# Interface mutations in a nanobody designed against HypA

The starting design was a 125-residue nanobody modelled against a mainly helical surface of the archaeal hydrogenase maturation factor HypA. All structures and binding outcomes described here were computed, and none was measured.

Target sequence: MHEVSVMADLIEAIKKELERYDVVSVKEVYLIVGKLTNLGSEQLEFAFEIMSKDSILDGSKLTIKEEEIEVRCSQCGYEGPVNNMDIGEESHFSVPILSCPKCGSAVIITAGKSCRVSSIDIEEAD

Starting nanobody: QVQLVESGGGLVQAGGSLRLSCAASGSVLGIDLAGWYRQAPGKQRELVAAITADGITTYADSVKGRFTISRGNAKNTVYLQMNSLSVEDTAVYYCAALIFQPDPDGTGDYFSIYWGQGTQVTVSS

Backbone model:
Amino acid sequence: MHEVSVMADLIEAIKKELERYDVVSVKEVYLIVGKLTNLGSEQLEFAFEIMSKDSILDGSKLTIKEEEIEVRCSQCGYEGPVNNMDIGEESHFSVPILSCPKCGSAVIITAGKSCRVSSIDIEEAD
Amino acid sequence: QVQLVESGGGLVQAGGSLRLSCAASGSVLGIDLAGWYRQAPGKQRELVAAITADGITTYADSVKGRFTISRGNAKNTVYLQMNSLSVEDTAVYYCAALIFQPDPDGTGDYFSIYWGQGTQVTVSS
């Protein structure tokens, strides 16, 4: 998924939600981005600054929290994060292991796939 | 190794014009979102103009009608035409772009943000 396309959709959703309020300004937008989306936070911030220009979002701050990968194993009952595999000697590349860290069985992914606005800090009119 | 290189800055009298260029070099498949930023002495860096891959533009209020951002035909160049310059336009101007590039490890092409080194624009009265 491309960061610019994702940001365009998020901005449209924010603008639609803000229609429910009498907004004077938007101070901050809080975004949750799952690790499995492979979306870069820096790229999303760059896109937000540019694409929010000439809108109610102009000048607002974007704060991104990365959502960790969580899984559930039906074989052994494990629920929690996954292990990672480092690639290369320098370990500059880390890949999640999408199997149960306890028993190695296939798992259901329960977190780490989303990209969503968690909250918006606004200033309303009187 | 991807680089953005600005050119075209310099000294100009008020009312004059300058054209800044930003060229991407290296393993570049394309420039997506690109923008020009500026930082005046004692001020924070601000977005001046931006352009999307499909040509949609936006401008800071302070430069609307005077500055025009555009893309070169070769896809790897972005320009800023600055007209009717005033002393308030004096700043270091930076190009920044979301660049599509090949993955050196072969898993897929990807986007990264690159910044140029900056080019000085000085407007004398």
């Amino acid at each position: 998924m491309h960061e610019v396309s994702v940001m365009a959709d998020l901005i449209e959703a924010i603008k639609k939600e803000l229609e429910r309020y009498d907004v004077v300004s938007v101070k901050e937008v809080y975004l949750i981005v799952g690790k499995l989306t492979n979306l870069g936070s820096e790229q999303l911030e760059f896109a937000f600054e540019i694409m929010s220009k000439d809108s109610i979002l102009d000048g607002s701050k974007l704060t991104i929290k990365e959502e960790e990968i969580e899984v559930r194993c039906s074989q052994c009952g494990y629920e929690g994060p996954v292990n990672n595999m480092d690639i290369g000697e320098e370990s500059h590349f880390s890949v999640p292991i999408l199997s149960c860290p306890k028993c190695g069985s296939a798992v259901i992914i329960t977190a780490g796939k989303s990209c969503r606005v968690s909250s918006i800090d606004i200033e309303e009119a009187d | 190794q991807v680089q953005l290189v600005e050119s075209g800055g310099g000294l100009v009298q008020a009312g004059g014009s300058l054209r800044l260029s930003c060229a991407a070099s290296g393993s570049v498949l394309g420039i997506d979102l690109a923008g020009w930023y500026r930082q005046a002495p004692g001020k924070q860096r601000e977005l001046v103009a931006a352009i999307t891959a499909d040509g949609i533009t936006t401008y800071a209020d302070s430069v609307k009608g005077r500055f025009t951002i555009s893309r070169g035909n070769a896809k790897n160049t972005v320009y800023l035409q600055m007209n009717s310059l005033s002393v308030e336009d004096t700043a270091v101007y930076y190009c920044a772009a979301l660049i599509f590039q090949p993955d050196p490890d072969g898993t897929g092409d990807y986007f990264s943000i690159y910044w140029g080194q900056g080019t000085q624009v000085t407007v004398s009265s």

Residues are numbered sequentially along each chain, not by an antibody scheme. The binder's L33, Y37, A96, L98 and I113 gathered around target F46, while its L33, L47 and A50 covered target I50. At one edge, binder T58 and K64 made polar contacts with target D54. At another, binder D32 and F111 met the target's N-terminal segment.

## A50Y

According to the prediction, the A50Y mutant bound HypA worse than the starting design. The CDR2 alanine had rested against target I50, and with tyrosine there the complex could not be placed reliably. The space that held a methyl group was probably too small for an aromatic ring.

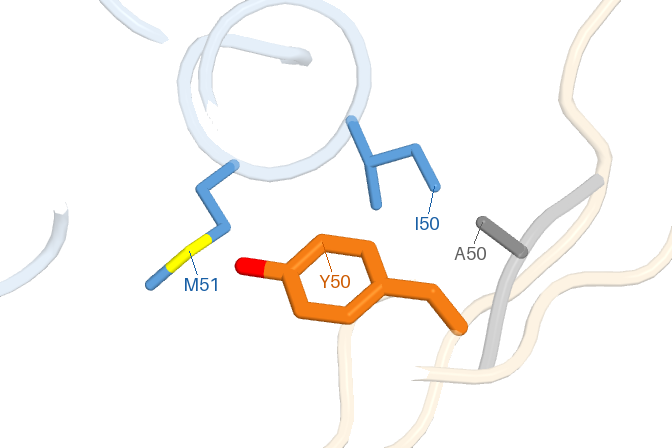
A50Y beside target I50 and M51, with the old side chain in gray, the new one in orange and target residues in blue. The close-ups each come from a single predicted structure, whose polar contacts are dashed; only those that persist from model to model count as bonds in the text.

## L98G

With L98G, the binder was predicted to grip the target about as well as the starting design. The CDR3 leucine had lain against target Q43 and F46. Glycine removed that side chain and left the pose uncertain, so the contacts did not explain the unchanged outcome. Leucine was retained.

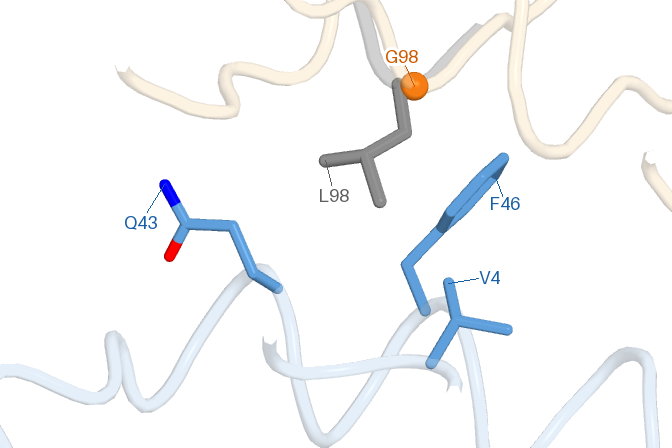
L98G with target V4, Q43 and F46.

## L33W

With L33W installed, the nanobody was expected to be inferior to the starting design. In CDR1, L33 had touched target V4, F46, A47 and I50, at the centre of the hydrophobic patch. The mutant had no dependable pose, which suggested that the bulky indole did not fit among them.

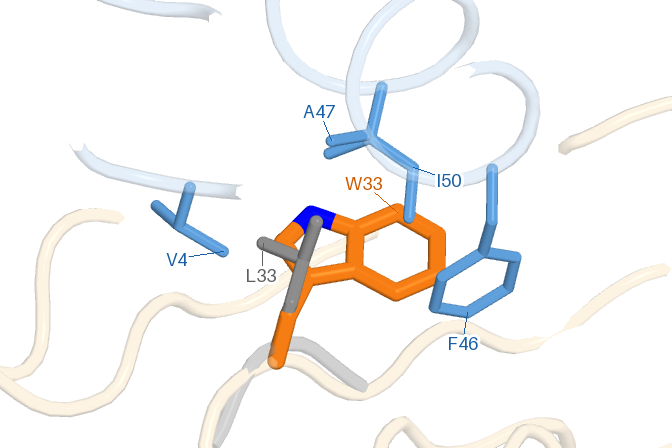
L33W laid onto the earlier design's pose, with target V4, F46, A47 and I50.

## A97G

The calculations suggested that the A97G mutant might well bind just as the starting design did. Alanine and glycine alike only grazed target F46 from the base of CDR3, so there was apparently little contact to lose. The mutation was not kept.

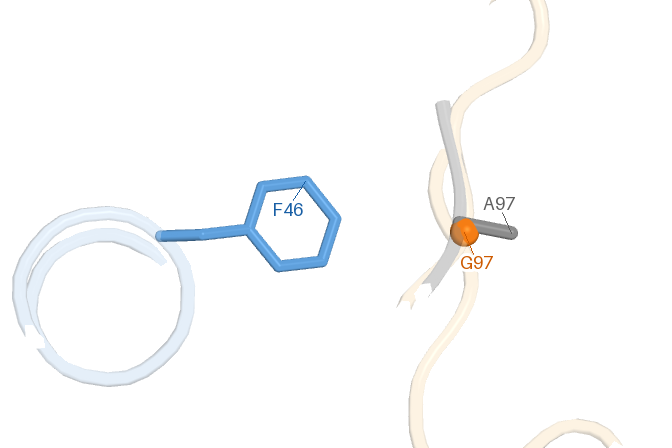
A97G with target F46.

## L98Y

The L98Y mutant was modelled as a worse binder than the starting design. Leucine's packing against target Q43 and F46 gave way to an ill-defined binding geometry. Although tyrosine can stack with phenylalanine, its longer, rigid side chain may have been the wrong shape here.

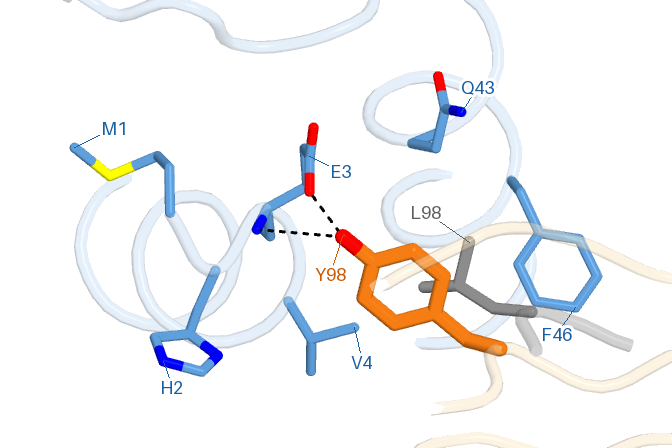
L98Y with target M1, H2, E3, V4, Q43 and F46.

## F111N

According to the prediction, the F111N mutant bound far better than the starting design. The CDR3 phenylalanine had leaned on target H2, whereas asparagine formed a hydrogen bond to target E3. The backbone hydrogen bond to target Q43 persisted, although the bond between binder Y37 and target E49 was lost. A small polar side chain seemed to suit this polar edge better than a large ring. The mutant became the current lead.

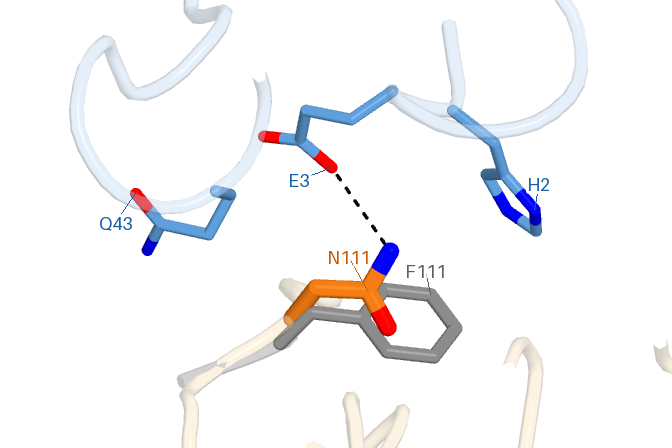
F111N with target H2, E3 and Q43.

## I113L

With I113L, the binder gripped the modelled target better than the current lead did. The CDR3 isoleucine had contacted target E42, Q43 and F46, and leucine kept only E42 and F46. Elsewhere, binder D32 regained its contact with target V4, and binder Y37 again packed against and hydrogen-bonded to target E49. Moving the side-chain branch away from the backbone may have let the whole face settle more closely. F111N/I113L became the current lead.

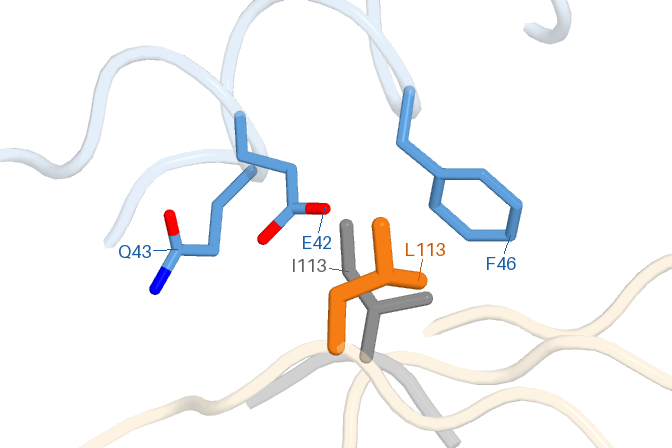
I113L with target E42, Q43 and F46.

## N111D

With N111D installed, the nanobody was expected to be equivalent to the current lead, in whose model N111 showed only its backbone bond to target Q43. Aspartate kept that bond and added one to the backbone of target M1, but brought a negative charge near target E3. Binder D32 traded target V4 for M1, and binder F100 lost touch with target H2. Gains and losses plausibly cancelled, and asparagine stayed.

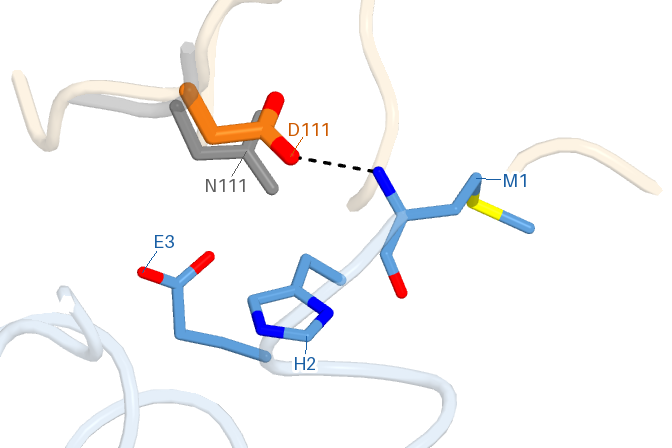
N111D with target M1, H2 and E3.

## D32P

With D32P, the predicted binding was about as avid as that of the current lead. The CDR1 aspartate had rested on target V4, and proline rested on target M1 instead. This exchange implied that the carboxylate was dispensable, but the mutation was not carried forward.

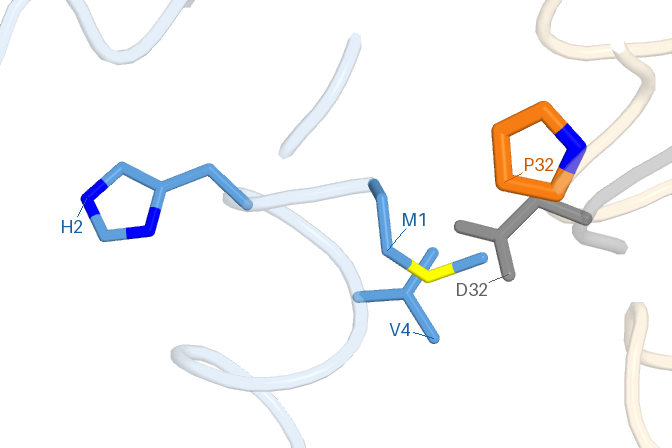
D32P with target M1, H2 and V4.

## L98G in the F111N/I113L background

In this background, the L98G mutant was computed to be a far worse binder than the current lead. Removing the side chain that covered target Q43 and F46 again left no reliable pose. The same mutation had made little difference to the starting design, perhaps because a poorer interface had less to lose. Tolerance in one background was therefore a weak guide to another.

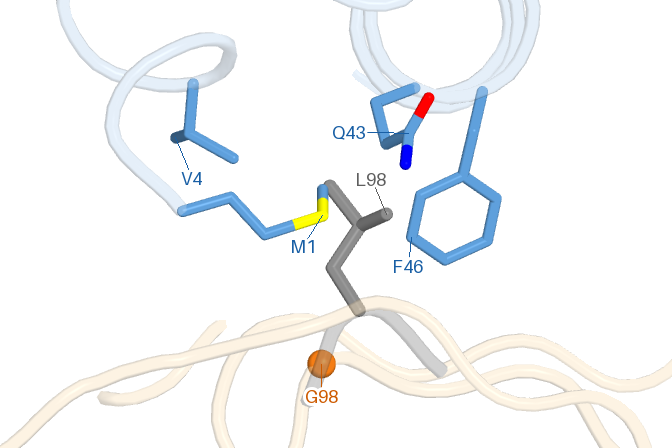
L98G with target M1, V4, Q43 and F46.

## T58I

According to the prediction, the T58I mutant bound much like the current lead. The CDR2 threonine had touched target K53 and hydrogen-bonded to target D54. Isoleucine, lacking the hydroxyl, gave up that bond but kept K53 and reached target I50. The added hydrophobic contact may have offset the loss. Threonine was retained.

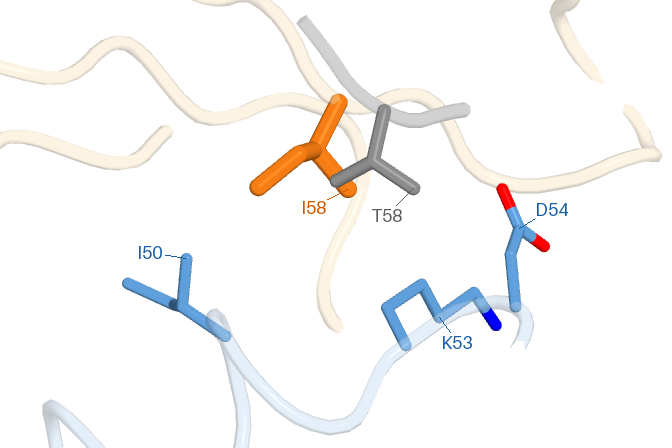
T58I with target I50, K53 and D54.

## N111S

With N111S, the binder's computed grip was about the same as that of the current lead. Serine preserved the backbone bond to target Q43 and formed a hydrogen bond to target E3, as asparagine had when first introduced. The position thus appeared to accept several small polar residues, and the lead was unchanged.

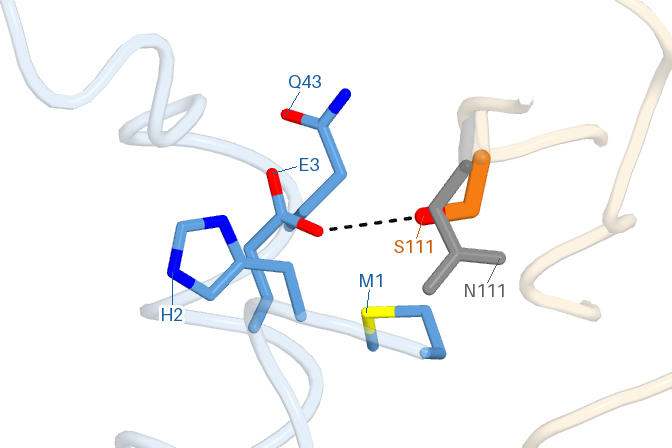
N111S with target M1, H2, E3 and Q43.

## T58R

With T58R installed, the nanobody was expected to be far inferior to the current lead. Arginine could in principle have paired with target D54, but threonine's contacts with target K53 and D54 both disappeared. The pose shifted, R58 merely brushed target M85 and V95, and binder N111 lost its backbone bond to target Q43. A long cationic side chain may have been hard to accommodate beside target K53.

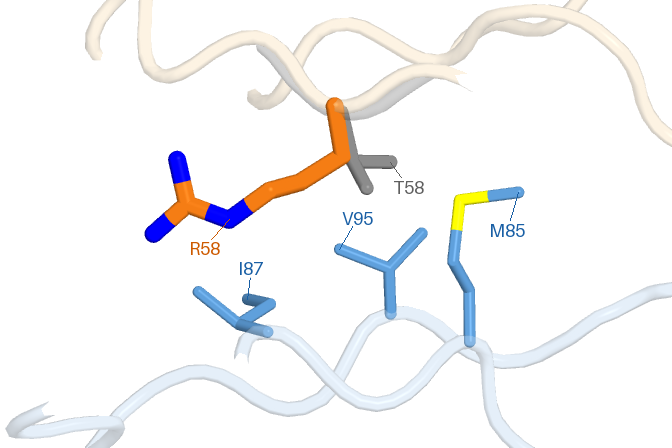
T58R with the old binder laid onto the new pose, showing target M85, I87 and V95.

## Y110F

The modelling suggested that the Y110F mutant might well bind just as the current lead did. Neither aromatic residue made a consistent target contact from this CDR3 position, so the hydroxyl probably had no part in the interface. Tyrosine stayed.

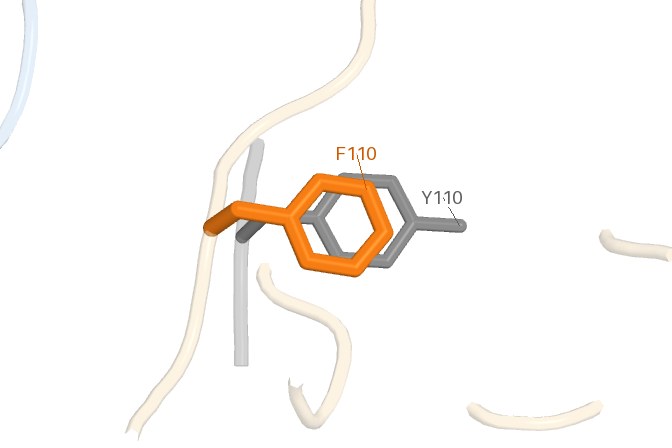
Y110F, with no target residue close enough to be drawn.

## F100L

The F100L mutant was predicted to be a better binder than the current lead. Leucine lay against target H2, as the CDR3 phenylalanine had, and binder D109 gained a hydrogen bond to the same histidine. The smaller side chain may have preserved the packing while making room for this polar partner. F100L/F111N/I113L became the current lead.

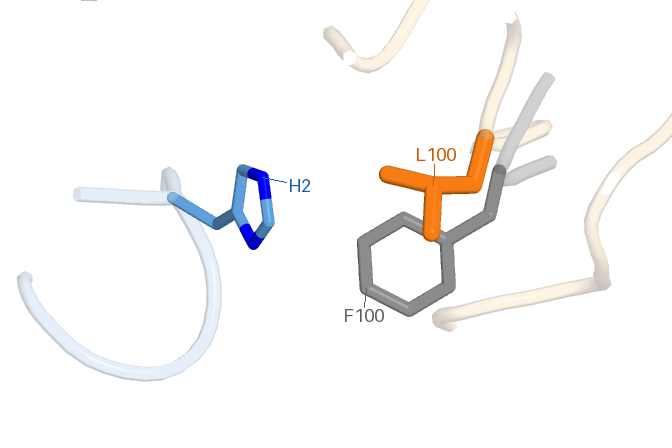
F100L with target H2.

## L98M

According to the prediction, the L98M mutant bound far worse than the current lead. Methionine still touched target Q43 and F46, so the local contacts did not explain the drop. However, binder L100 parted from target H2, and binder N111 lost the hydrogen bond to target E3 that it made in this lead. Leucine's branched shape may have helped to position the rest of CDR3.

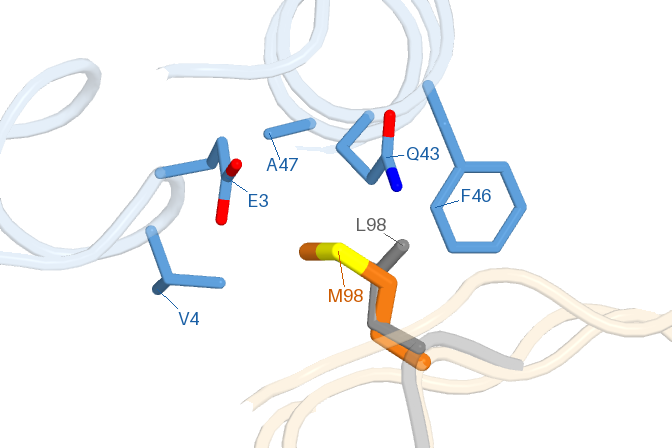
L98M with target E3, V4, Q43, F46 and A47.

## L113V

With L113V, the binder was modelled to grip the target less well than the current lead. Valine kept leucine's contacts with target E42 and F46 and added Q43, reproducing the isoleucine pattern. Meanwhile, binder D32 lost target V4 and binder L100 lost target H2. Both β-branched residues had thus fared worse than leucine, suggesting that bulk near the backbone disturbed the wider fit.

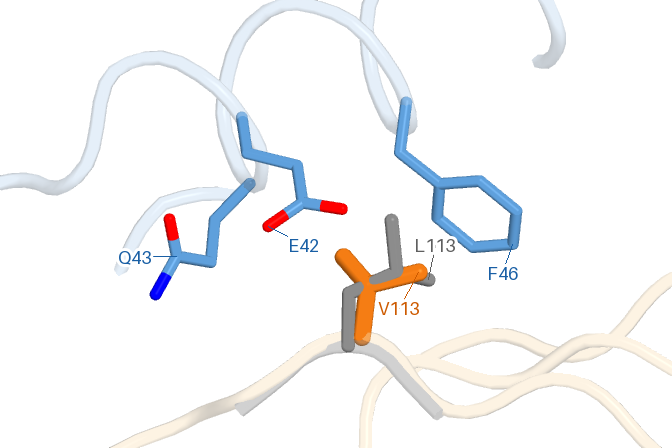
L113V with target E42, Q43 and F46.

## N111K

With N111K installed, the nanobody was expected to be a much poorer binder than the current lead. Lysine kept the backbone bond to target Q43 but, despite its complementary charge, lost the hydrogen bond to target E3 and lay against target M1. Binder D32 separated from target V4, and binder L100 and D109 lost their contacts with target H2. Like phenylalanine, lysine was probably too large for this site.

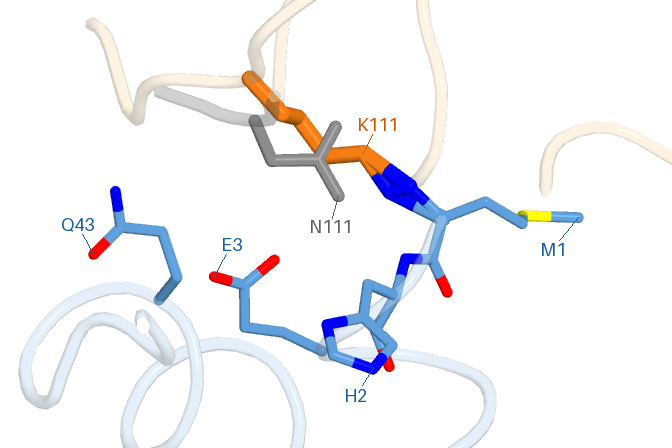
N111K with target M1, H2, E3 and Q43.

## The final design and the preferences of HypA

The best design overall was F100L/F111N/I113L. It was predicted to bind far better than the starting design, and its interface was modelled with confidence.

Final nanobody: QVQLVESGGGLVQAGGSLRLSCAASGSVLGIDLAGWYRQAPGKQRELVAAITADGITTYADSVKGRFTISRGNAKNTVYLQMNSLSVEDTAVYYCAALILQPDPDGTGDYNSLYWGQGTQVTVSS

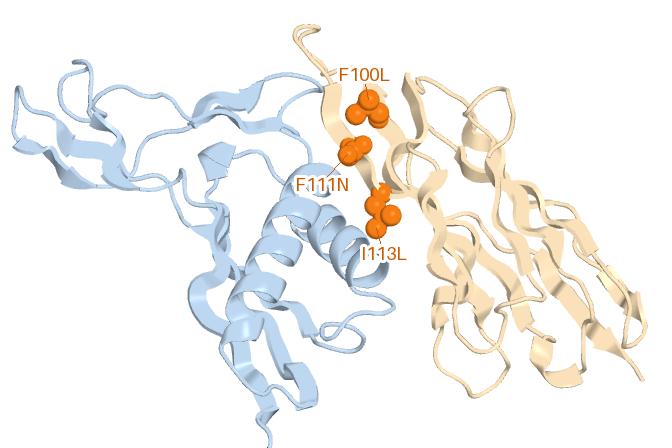
The final complex, with the target in pale blue, the binder in pale orange and the side chains of F100L/F111N/I113L as orange spheres.

The predictions favored a closely fitted hydrophobic centre, with binder L33, Y37, A96, L98 and L113 around target F46, and binder L33, L47 and A50 over target I50. Shape appeared to matter as much as hydrophobicity, since leucine was preferred to methionine at binder position 98 and to isoleucine or valine at 113. Against the target's N-terminal segment, the models favored a small polar residue at binder position 111 (asparagine, serine or aspartate) and leucine at 100, with binder D109 bonded to target H2. Binder Y37 and K64 supplied polar links to target E49 and D54, although neither was varied.

The binder's margins were more permissive, accepting proline at 32, isoleucine at 58 and phenylalanine at 110. The changes to avoid, on these predictions, were large aromatic residues at binder positions 33, 50 and 98, glycine or methionine at 98, β-branching at 113, arginine at 58, and a long or bulky side chain at 111, even one whose charge complemented the target.